# Substitutions in a minibinder against a Deinococcus barstar family protein

The binder covers a mostly loop-built surface of a barstar family protein from Deinococcus, where aromatic side chains lie among acidic ones. Nothing here was made or tested in a laboratory: structures and binding effects alike are predictions.

Target: MNLSALTETGPTCVHFASVQEVAAFLEHPCDLAVFHLRGAELGSEAQVFSRVARAMGFPAWFEHHRDALGDGLRDLAWHPAHGYLLIVWDAEEASARALEVLRHSWECSAPSWHVPSDHDEFGPLHPTPFHLVLVGQESRVFSDPAGEG

Starting binder: GLEEVREYIREVKERLRRLVEEGELTLEILKEKRKEVIGFYRRVSREGGSREALELLERAIRMLKQLFLYAKVAKRKGIDPEEAKREFFEIIDQ

Here is the predicted structure of the unmutated complex.
Amino acid sequence: MNLSALTETGPTCVHFASVQEVAAFLEHPCDLAVFHLRGAELGSEAQVFSRVARAMGFPAWFEHHRDALGDGLRDLAWHPAHGYLLIVWDAEEASARALEVLRHSWECSAPSWHVPSDHDEFGPLHPTPFHLVLVGQESRVFSDPAGEG
Amino acid sequence: GLEEVREYIREVKERLRRLVEEGELTLEILKEKRKEVIGFYRRVSREGGSREALELLERAIRMLKQLFLYAKVAKRKGIDPEEAKREFFEIIDQ
């Protein structure tokens, strides 16, 4: 997979990649703010909320529930950057429920980063890449998710 | 120019501080003020404003976004009014 798309705005679908592909990309991540999660730490919905908040530096008053996660992912005012990349290492170790919660929250938030609107009180001023990458052993960890991205 | 933007932002912050102190800052006020500042940013950008002026406005826009998020949390959790005031001031004074 060509991960150069991670530096650009584009379709809001999850990227699946091997450790080797992501490691190579991270040698030159350009101006992206890169955040790391471990699949083993994503065993429940509650862990998604707490682990994402910690990894992305959400303020201490941040609540740990789904609506709050969505608000935080659309905000990121405390970490301004030209683009954002969220990586889940060892994604096969995460619970399916946890990954679905994370994916959904990201999918609901990312479009406003890629295509800003003047009517979106949470949107950025400029098109800003925001991507989610799931990493594991090559193809056998990431059975084709039917292109649901 | 740049001095006009600095004065504008100072006035925005002073207004926000007064609203916080009086316990009158609302989600609607924050949403409308952010929309106003974004409009000013886009006008300054179209008129060829300096990078410094645009950066000041971008910071103000991010401040308003963060205030809005915190205000939502504070309302939902019923955070003690004095604790909320301290957090609002911290965000404004960043």
């Amino acid at each position: 997979m060509n991960l150069s798309a991670l530096t650009e705005t584009g379709p809001t679908c999850v990227h699946f990649a091997s450790v080797q592909e992501v490691a190579a990309f991270l040698e030159h991540p350009c101006d992206l703010a890169v955040f790391h999660l471990r699949g083993a730490e994503l065993g429940s919905e509650a862990q998604v909320f707490s682990r994402v908040a910690r990894a992305m530096g959400f303020p201490a008053w941040f609540e740990h529930h789904r609506d709050a996660l969505g608000d935080g992912l659309r905000d990121l005012a405390w970490h301004p950057a030209h683009g954002y990349l969220l990586i889940v290492w060892d994604a096969e170790e995460a619970s399916a429920r946890a990954l679905e919660v994370l994916r959904h929250s990201w999918e609901c938030s990312a479009p406003s980063w890629h295509v800003p609107s003047d009517h979106d009180e949470f949107g950025p001023l400029h098109p800003t890449p925001f991507h989610l990458v799931l990493v594991g052993q090559e193809s056998r960890v990431f059975s084709d998710p039917a292109g649901e991205g | 120019g740049l001095e006009e933007v600095r004065e504008y932002i100072r006035e925005v912050k002073e207004r926000l501080r007064r609203l916080v102190e009086e316990g009158e800052l609302t989600l609607e006020i924050l949403k409308e003020k952010r929309k106003e500042v974004i409009g000013f940013y886009r006008r300054v950008s179209r008129e060829g404003g300096s990078r410094e002026a645009l950066e000041l406005l971008e910071r103000a826009i991010r401040m308003l976004k963060q205030l809005f998020l915190y205000a939502k949390v504070a309302k939902r959790k019923g955070i003690d009014p004095e604790e909320a005031k301290r957090e609002f001031f911290e965000i404004i004074d960043q």

Every substitution is in the binder. Each variant is compared with the parent, the best design so far, initially the starting binder.

## E58M and K72Y

In helix 3, E58 grazes target L125 and H126, while K72 forms a salt bridge with target D71. What do E58M and K72Y do to the interaction?

They are predicted to loosen it greatly, and no reliable pose emerges. Losing the charge pair may matter, but either substitution could be responsible.

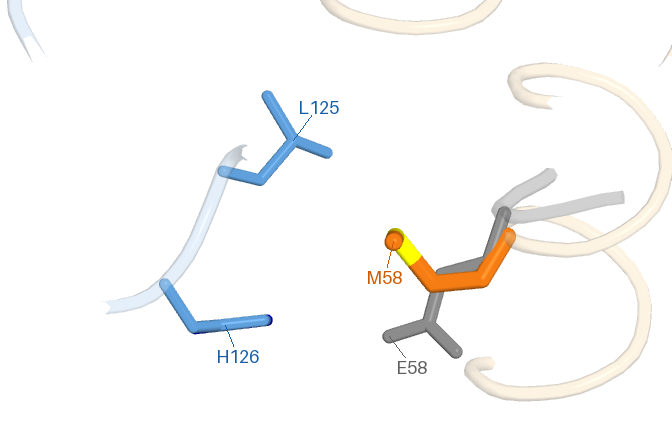
E58M near target L125 and H126, with the old side chain gray, the new one orange and target residues blue. These views use one predicted model apiece and draw its polar contacts as dashes; only those that persist from model to model count as bonds in the text.

## R34Y and E87Q

R34, in helix 2, hydrogen-bonds to the backbone of target G123; E87, in helix 4, packs against and hydrogen-bonds to target W61. Would skipping R34Y with E87Q mean missing a better binder?

Yes, predicted binding improves, and this becomes the parent. Y34 lies against target E121 and F122, bonding to the E121 backbone, while Q87 keeps only the packing. Binder K35 gains a salt bridge to E121 and binder Q66 reaches target A77, although binder I38 loses its packing on target L125. Both added packing and one less negative charge near an acidic surface could help.

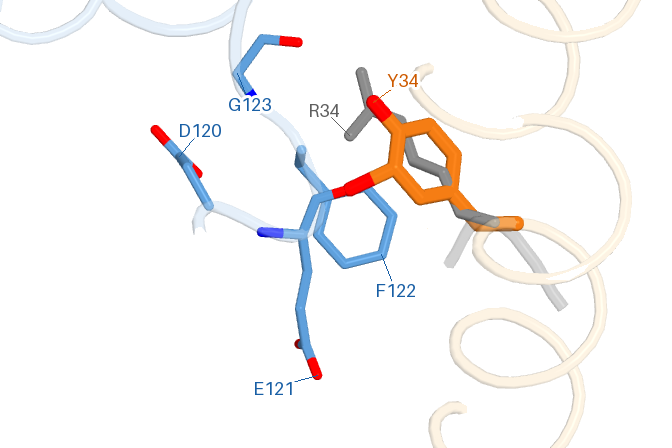
R34Y beside target D120, E121, F122 and G123.

## Y34F and R62M

Y34 holds target E121 and F122, while R62, in helix 3, rests on target A77 and P80. Is complex formation favoured by Y34F with R62M?

It is disfavoured in the model. F34 still packs but has no hydroxyl for the backbone hydrogen bond, and M62 touches only A77. Either loss could explain the decline.

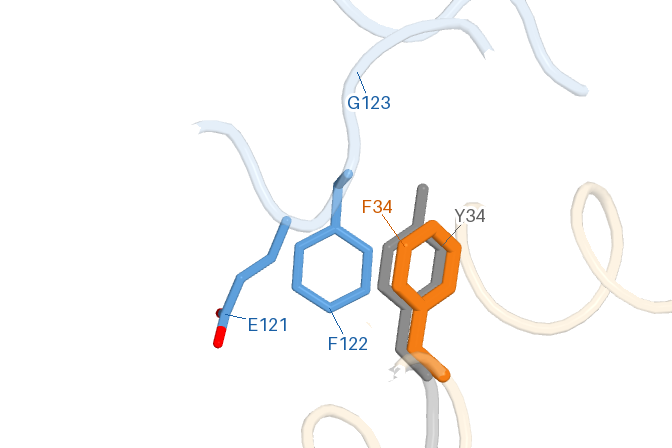
Y34F beside target E121, F122 and G123.

## E4D

E4, in helix 1, makes no lasting target contact. Does E4D improve or worsen binding?

Neither; it is predicted to be about neutral. D4 keeps the charge and also stays clear of the target. The parent stands.

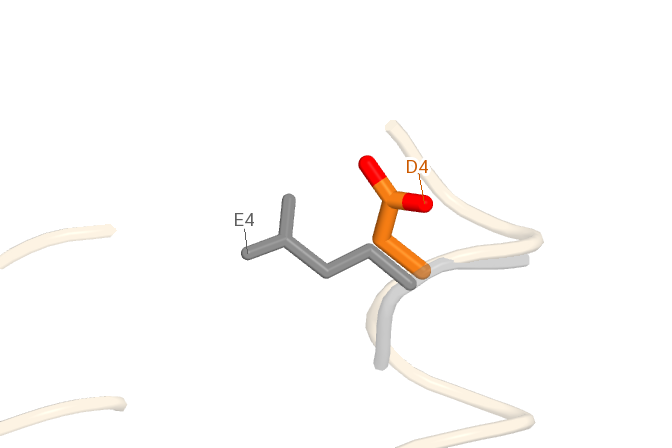
E4D, with no target residue near enough to draw.

## R42I

In the parent, R42 of helix 2 forms a salt bridge with target D118. What does R42I do to the interaction?

It loosens the modelled interaction. I42 finds no stable contact, and since this substitution comes alone, the lost charge pair is the likely cause.

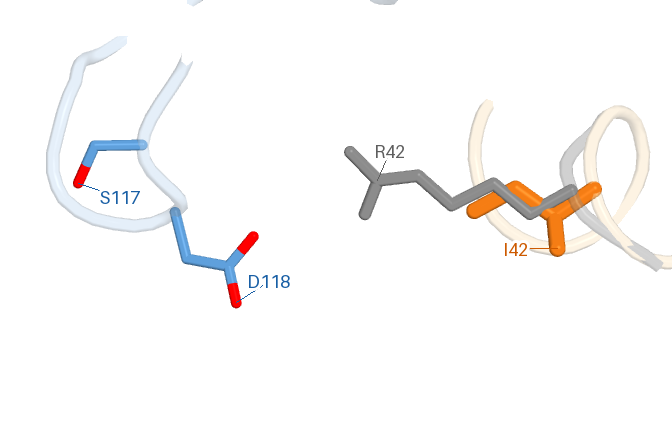
R42I near target S117 and D118.

## Q66T and K72M

In helix 3, Q66 touches target A77 and K72 pairs with target D71. Would passing over Q66T with K72M cost us a better binder?

No, predicted binding declines. T66 only brushes target W61, A77 and W78, uncharged M72 loses its partner, and binder R42 lets go of target D118. Both variants that replace K72 suffer, suggesting that its charge matters, though neither isolates it.

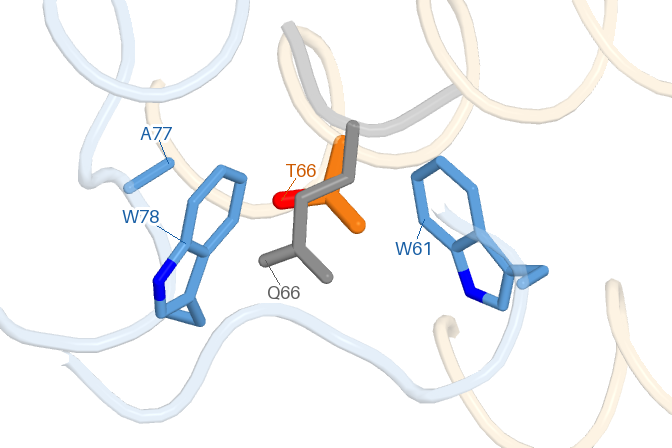
Q66T near target W61, A77 and W78.

## R62K and Y70H

R62 lies against target A77 and P80, and Y70, also in helix 3, against target W61. Do R62K and Y70H favour or disfavour the complex?

They strongly disfavour it in the prediction, which finds no trustworthy pose. Lysine preserves the charge and histidine an aromatic ring, so side-chain size and shape may matter at one or both sites.

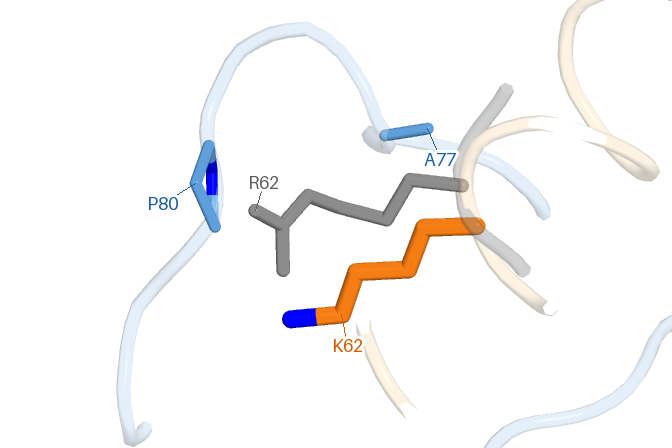
R62K near target A77 and P80.

## E58F and L69A

E58 skims target L125 and H126, while L69, in helix 3, nestles among target W61, F62, D71, D75 and W78. Can you tell whether E58F with L69A helps or harms binding?

Predicted binding is far worse, with no convincing pose. Alanine would probably leave this aromatic pocket underfilled. Yet both variants with a hydrophobic residue at binder position 58 fare badly, so E58F may share the blame.

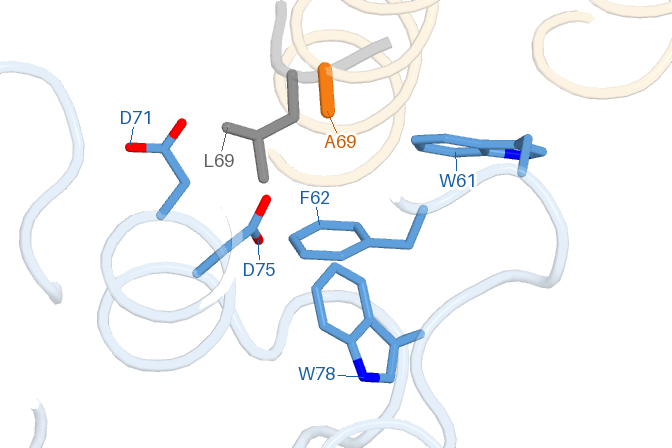
L69A among target W61, F62, D71, D75 and W78.

## I38L and F68N

I38, in helix 2, now just brushes target L125, and F68, in helix 3, packs against target F122. How do I38L and F68N affect the interaction?

They tighten it in the model, giving a new parent. L38 still grazes L125, N68 still meets F122, and binder K31 now touches target E121. These contacts hardly explain the gain, but position 68 apparently does not need a ring.

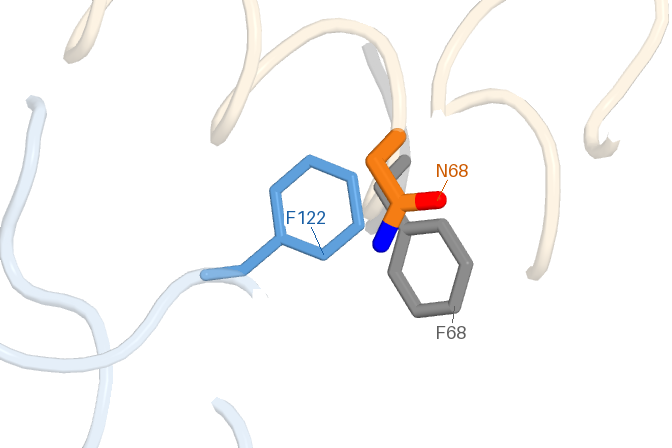
F68N beside target F122.

## I61M and V73Y

In helix 3, I61 touches target L125, and V73 touches target W61 and E63. Would we miss a better binder by dropping I61M with V73Y?

No, binding is expected to weaken. Both replacements keep their partners, and binder K77 gains a salt bridge to target E63. However, hydrogen bonds vanish between binder Y34 and the target F122 backbone, and between binder E58 and target H126. Extra bulk may shift the fit.

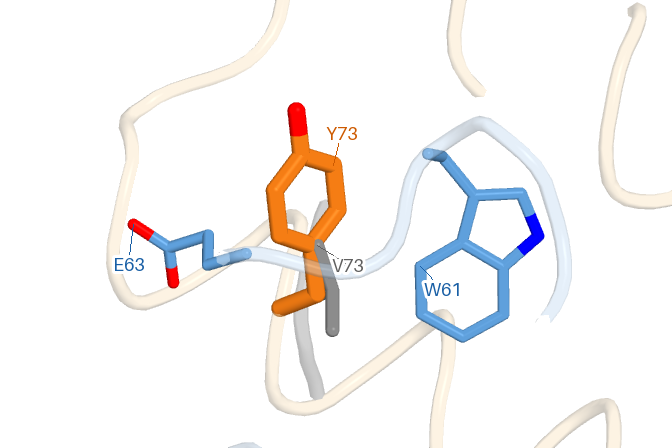
V73Y beside target W61 and E63.

## R62S and L64F

R62 spans target A77 and P80, while nearby binder L64 scarcely reaches target F122. Is the complex favoured by R62S with L64F?

It is predicted to be disfavoured. S62 bonds to the A77 backbone but loses P80, and F64 gains nothing. Despite some new packing elsewhere, binder Y34, Y41 and R42 lose polar links to target F122, H126 and D118, respectively. Arginine's reach may be useful, though R62 is never replaced alone.

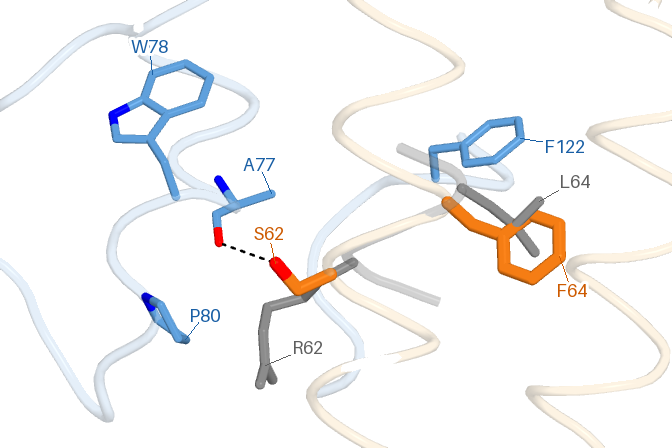
R62S and L64F near target A77, W78, P80 and F122.

## L30K and L38F

In helix 2, L30 lightly touches target F122, and L38 target L125. Do L30K and L38F improve binding or worsen it?

They worsen predicted binding. F38 does pack against L125, while K30 stays marginal. Binder Y34 shifts its backbone bond from target F122 to G123, and binder E58 loses its bond to target H126. The contacts offer no clear cause; losing a leucine might disturb the binder's own packing.

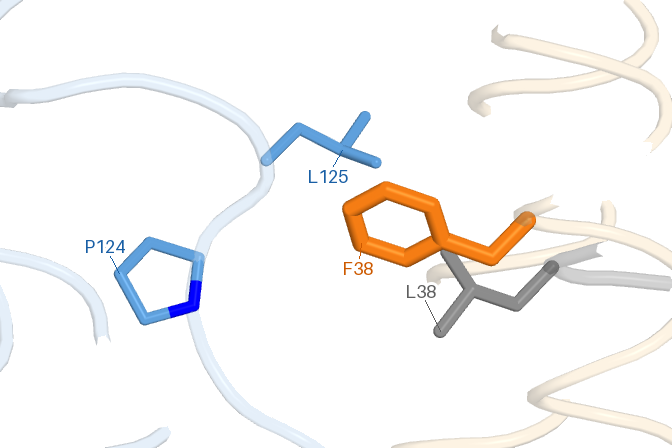
L38F beside target P124 and L125.

## D93N

D93, at the end of helix 4, has no persistent target contact. What does D93N do to the interaction?

Nothing notable; the modelled interaction holds. N93 also stays off the interface, so this charge seems unimportant. The parent is unchanged.

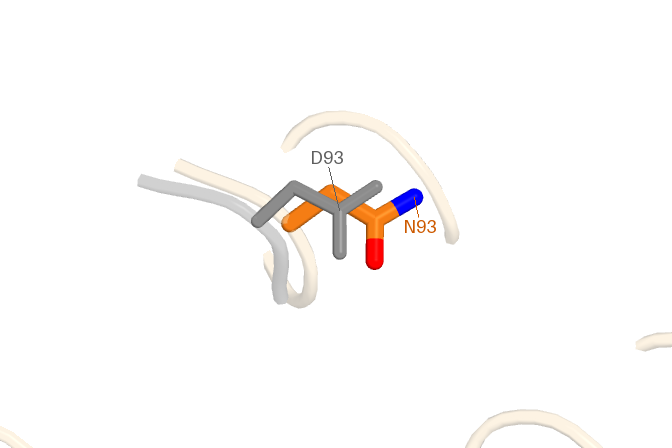
D93N, with no target residue close enough to show.

## Y34N

Y34 packs against target E121 and F122 and now bonds to the F122 backbone. Would discarding Y34N mean losing a better binder?

No, it is predicted to bind about the same, and the parent stays. N34 touches F122 and bonds to the E121 backbone, although binder R42 and E58 lose their polar links to the target. Perhaps a backbone hydrogen bond matters more here than the ring.

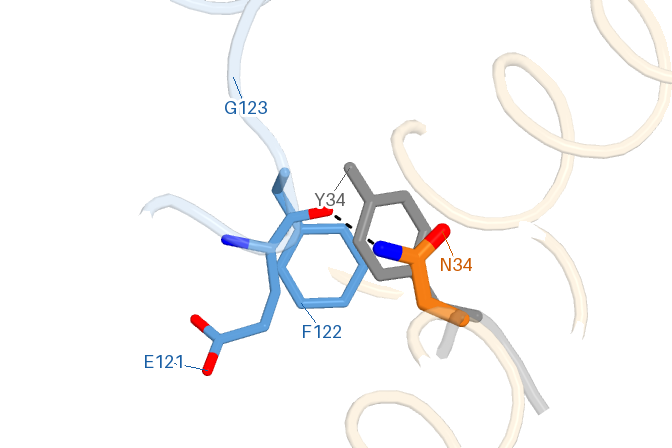
Y34N beside target E121, F122 and G123.

## S45E

S45, in helix 2, has no regular contact with the target. Does S45E favour or disfavour complex formation?

It favours the predicted complex and is carried forward. E45 only grazes target H126, but binder Y41 now packs against that histidine, binder L38 meets target D118, and binder Y34 adds a bond to the target G123 backbone. Binder E58 loses its bond to H126. The benefit may be indirect, through better seating of helix 2 against this loop.

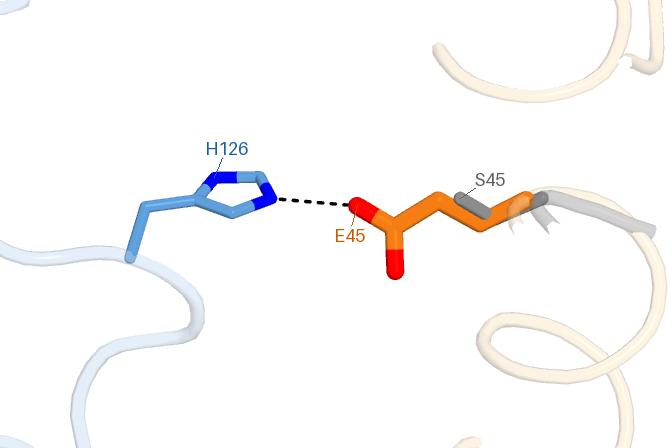
S45E near target H126.

## Y34N and K65Y

Y34 packs against target E121 and F122 and bonds to the F122 and G123 backbone. K65, in helix 3, touches target D75 and F122 and bonds to the D75 backbone. Does Y34N with K65Y improve or worsen binding?

It worsens predicted binding sharply. N34 again touches F122 and bonds to the E121 backbone. Y65 abandons D75 for F122 and G123, while binder K35 loses target E121 and binder L38 loses target D118. Since Y34N alone is neutral on the previous parent, K65Y is the likelier cause, perhaps because lysine ties these two target segments together.

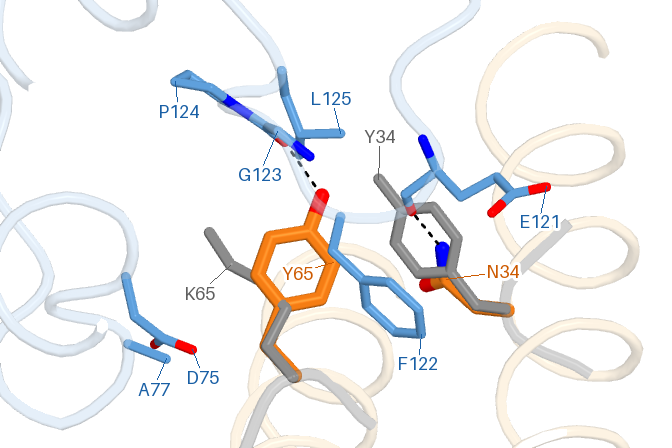
K65Y and Y34N near target D75, A77, E121, F122, G123, P124 and L125.

## The resulting design

The best design carries R34Y, I38L, S45E, F68N and E87Q. It is predicted to bind far better than the starting binder, with a confidently modelled interface.

Final binder: GLEEVREYIREVKERLRRLVEEGELTLEILKEKYKEVLGFYRRVEREGGSREALELLERAIRMLKQLNLYAKVAKRKGIDPEEAKRQFFEIIDQ

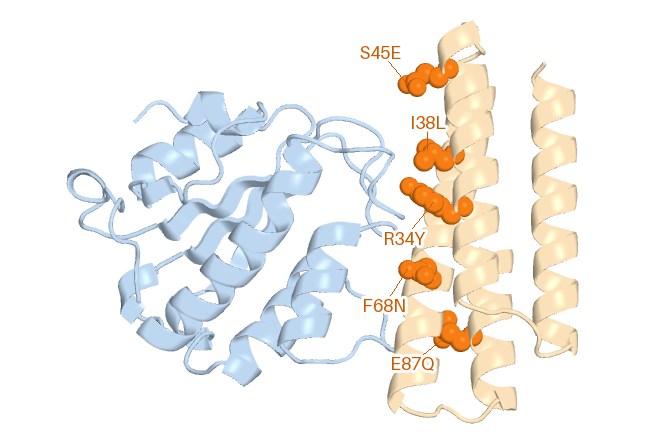
The final complex, with the target pale blue, the binder pale orange and side chains that differ from the start as orange spheres.

## What this target wants

The predictions favour positive side chains facing the target's acids: binder R42 at D118, K72 at D71, K31 and K35 at E121, and R76 at E63. Only R42 is examined alone.

Along binder helix 2, they favour a hydrogen-bonding side chain at 34 for the target's loop backbone, and glutamate at 45, with Y41 against target H126. Along helix 3, the favoured design keeps L69 in the aromatic pocket, Y70 and compact V73 against target W61, R62 across target A77 and P80, and K65 between target D75 and F122.

The predictions argue against removing salt bridges and, more tentatively because the substitutions come in pairs, against shrinking binder L69 or R62, making position 58 hydrophobic, or placing aromatic bulk at 38, 65 or 73.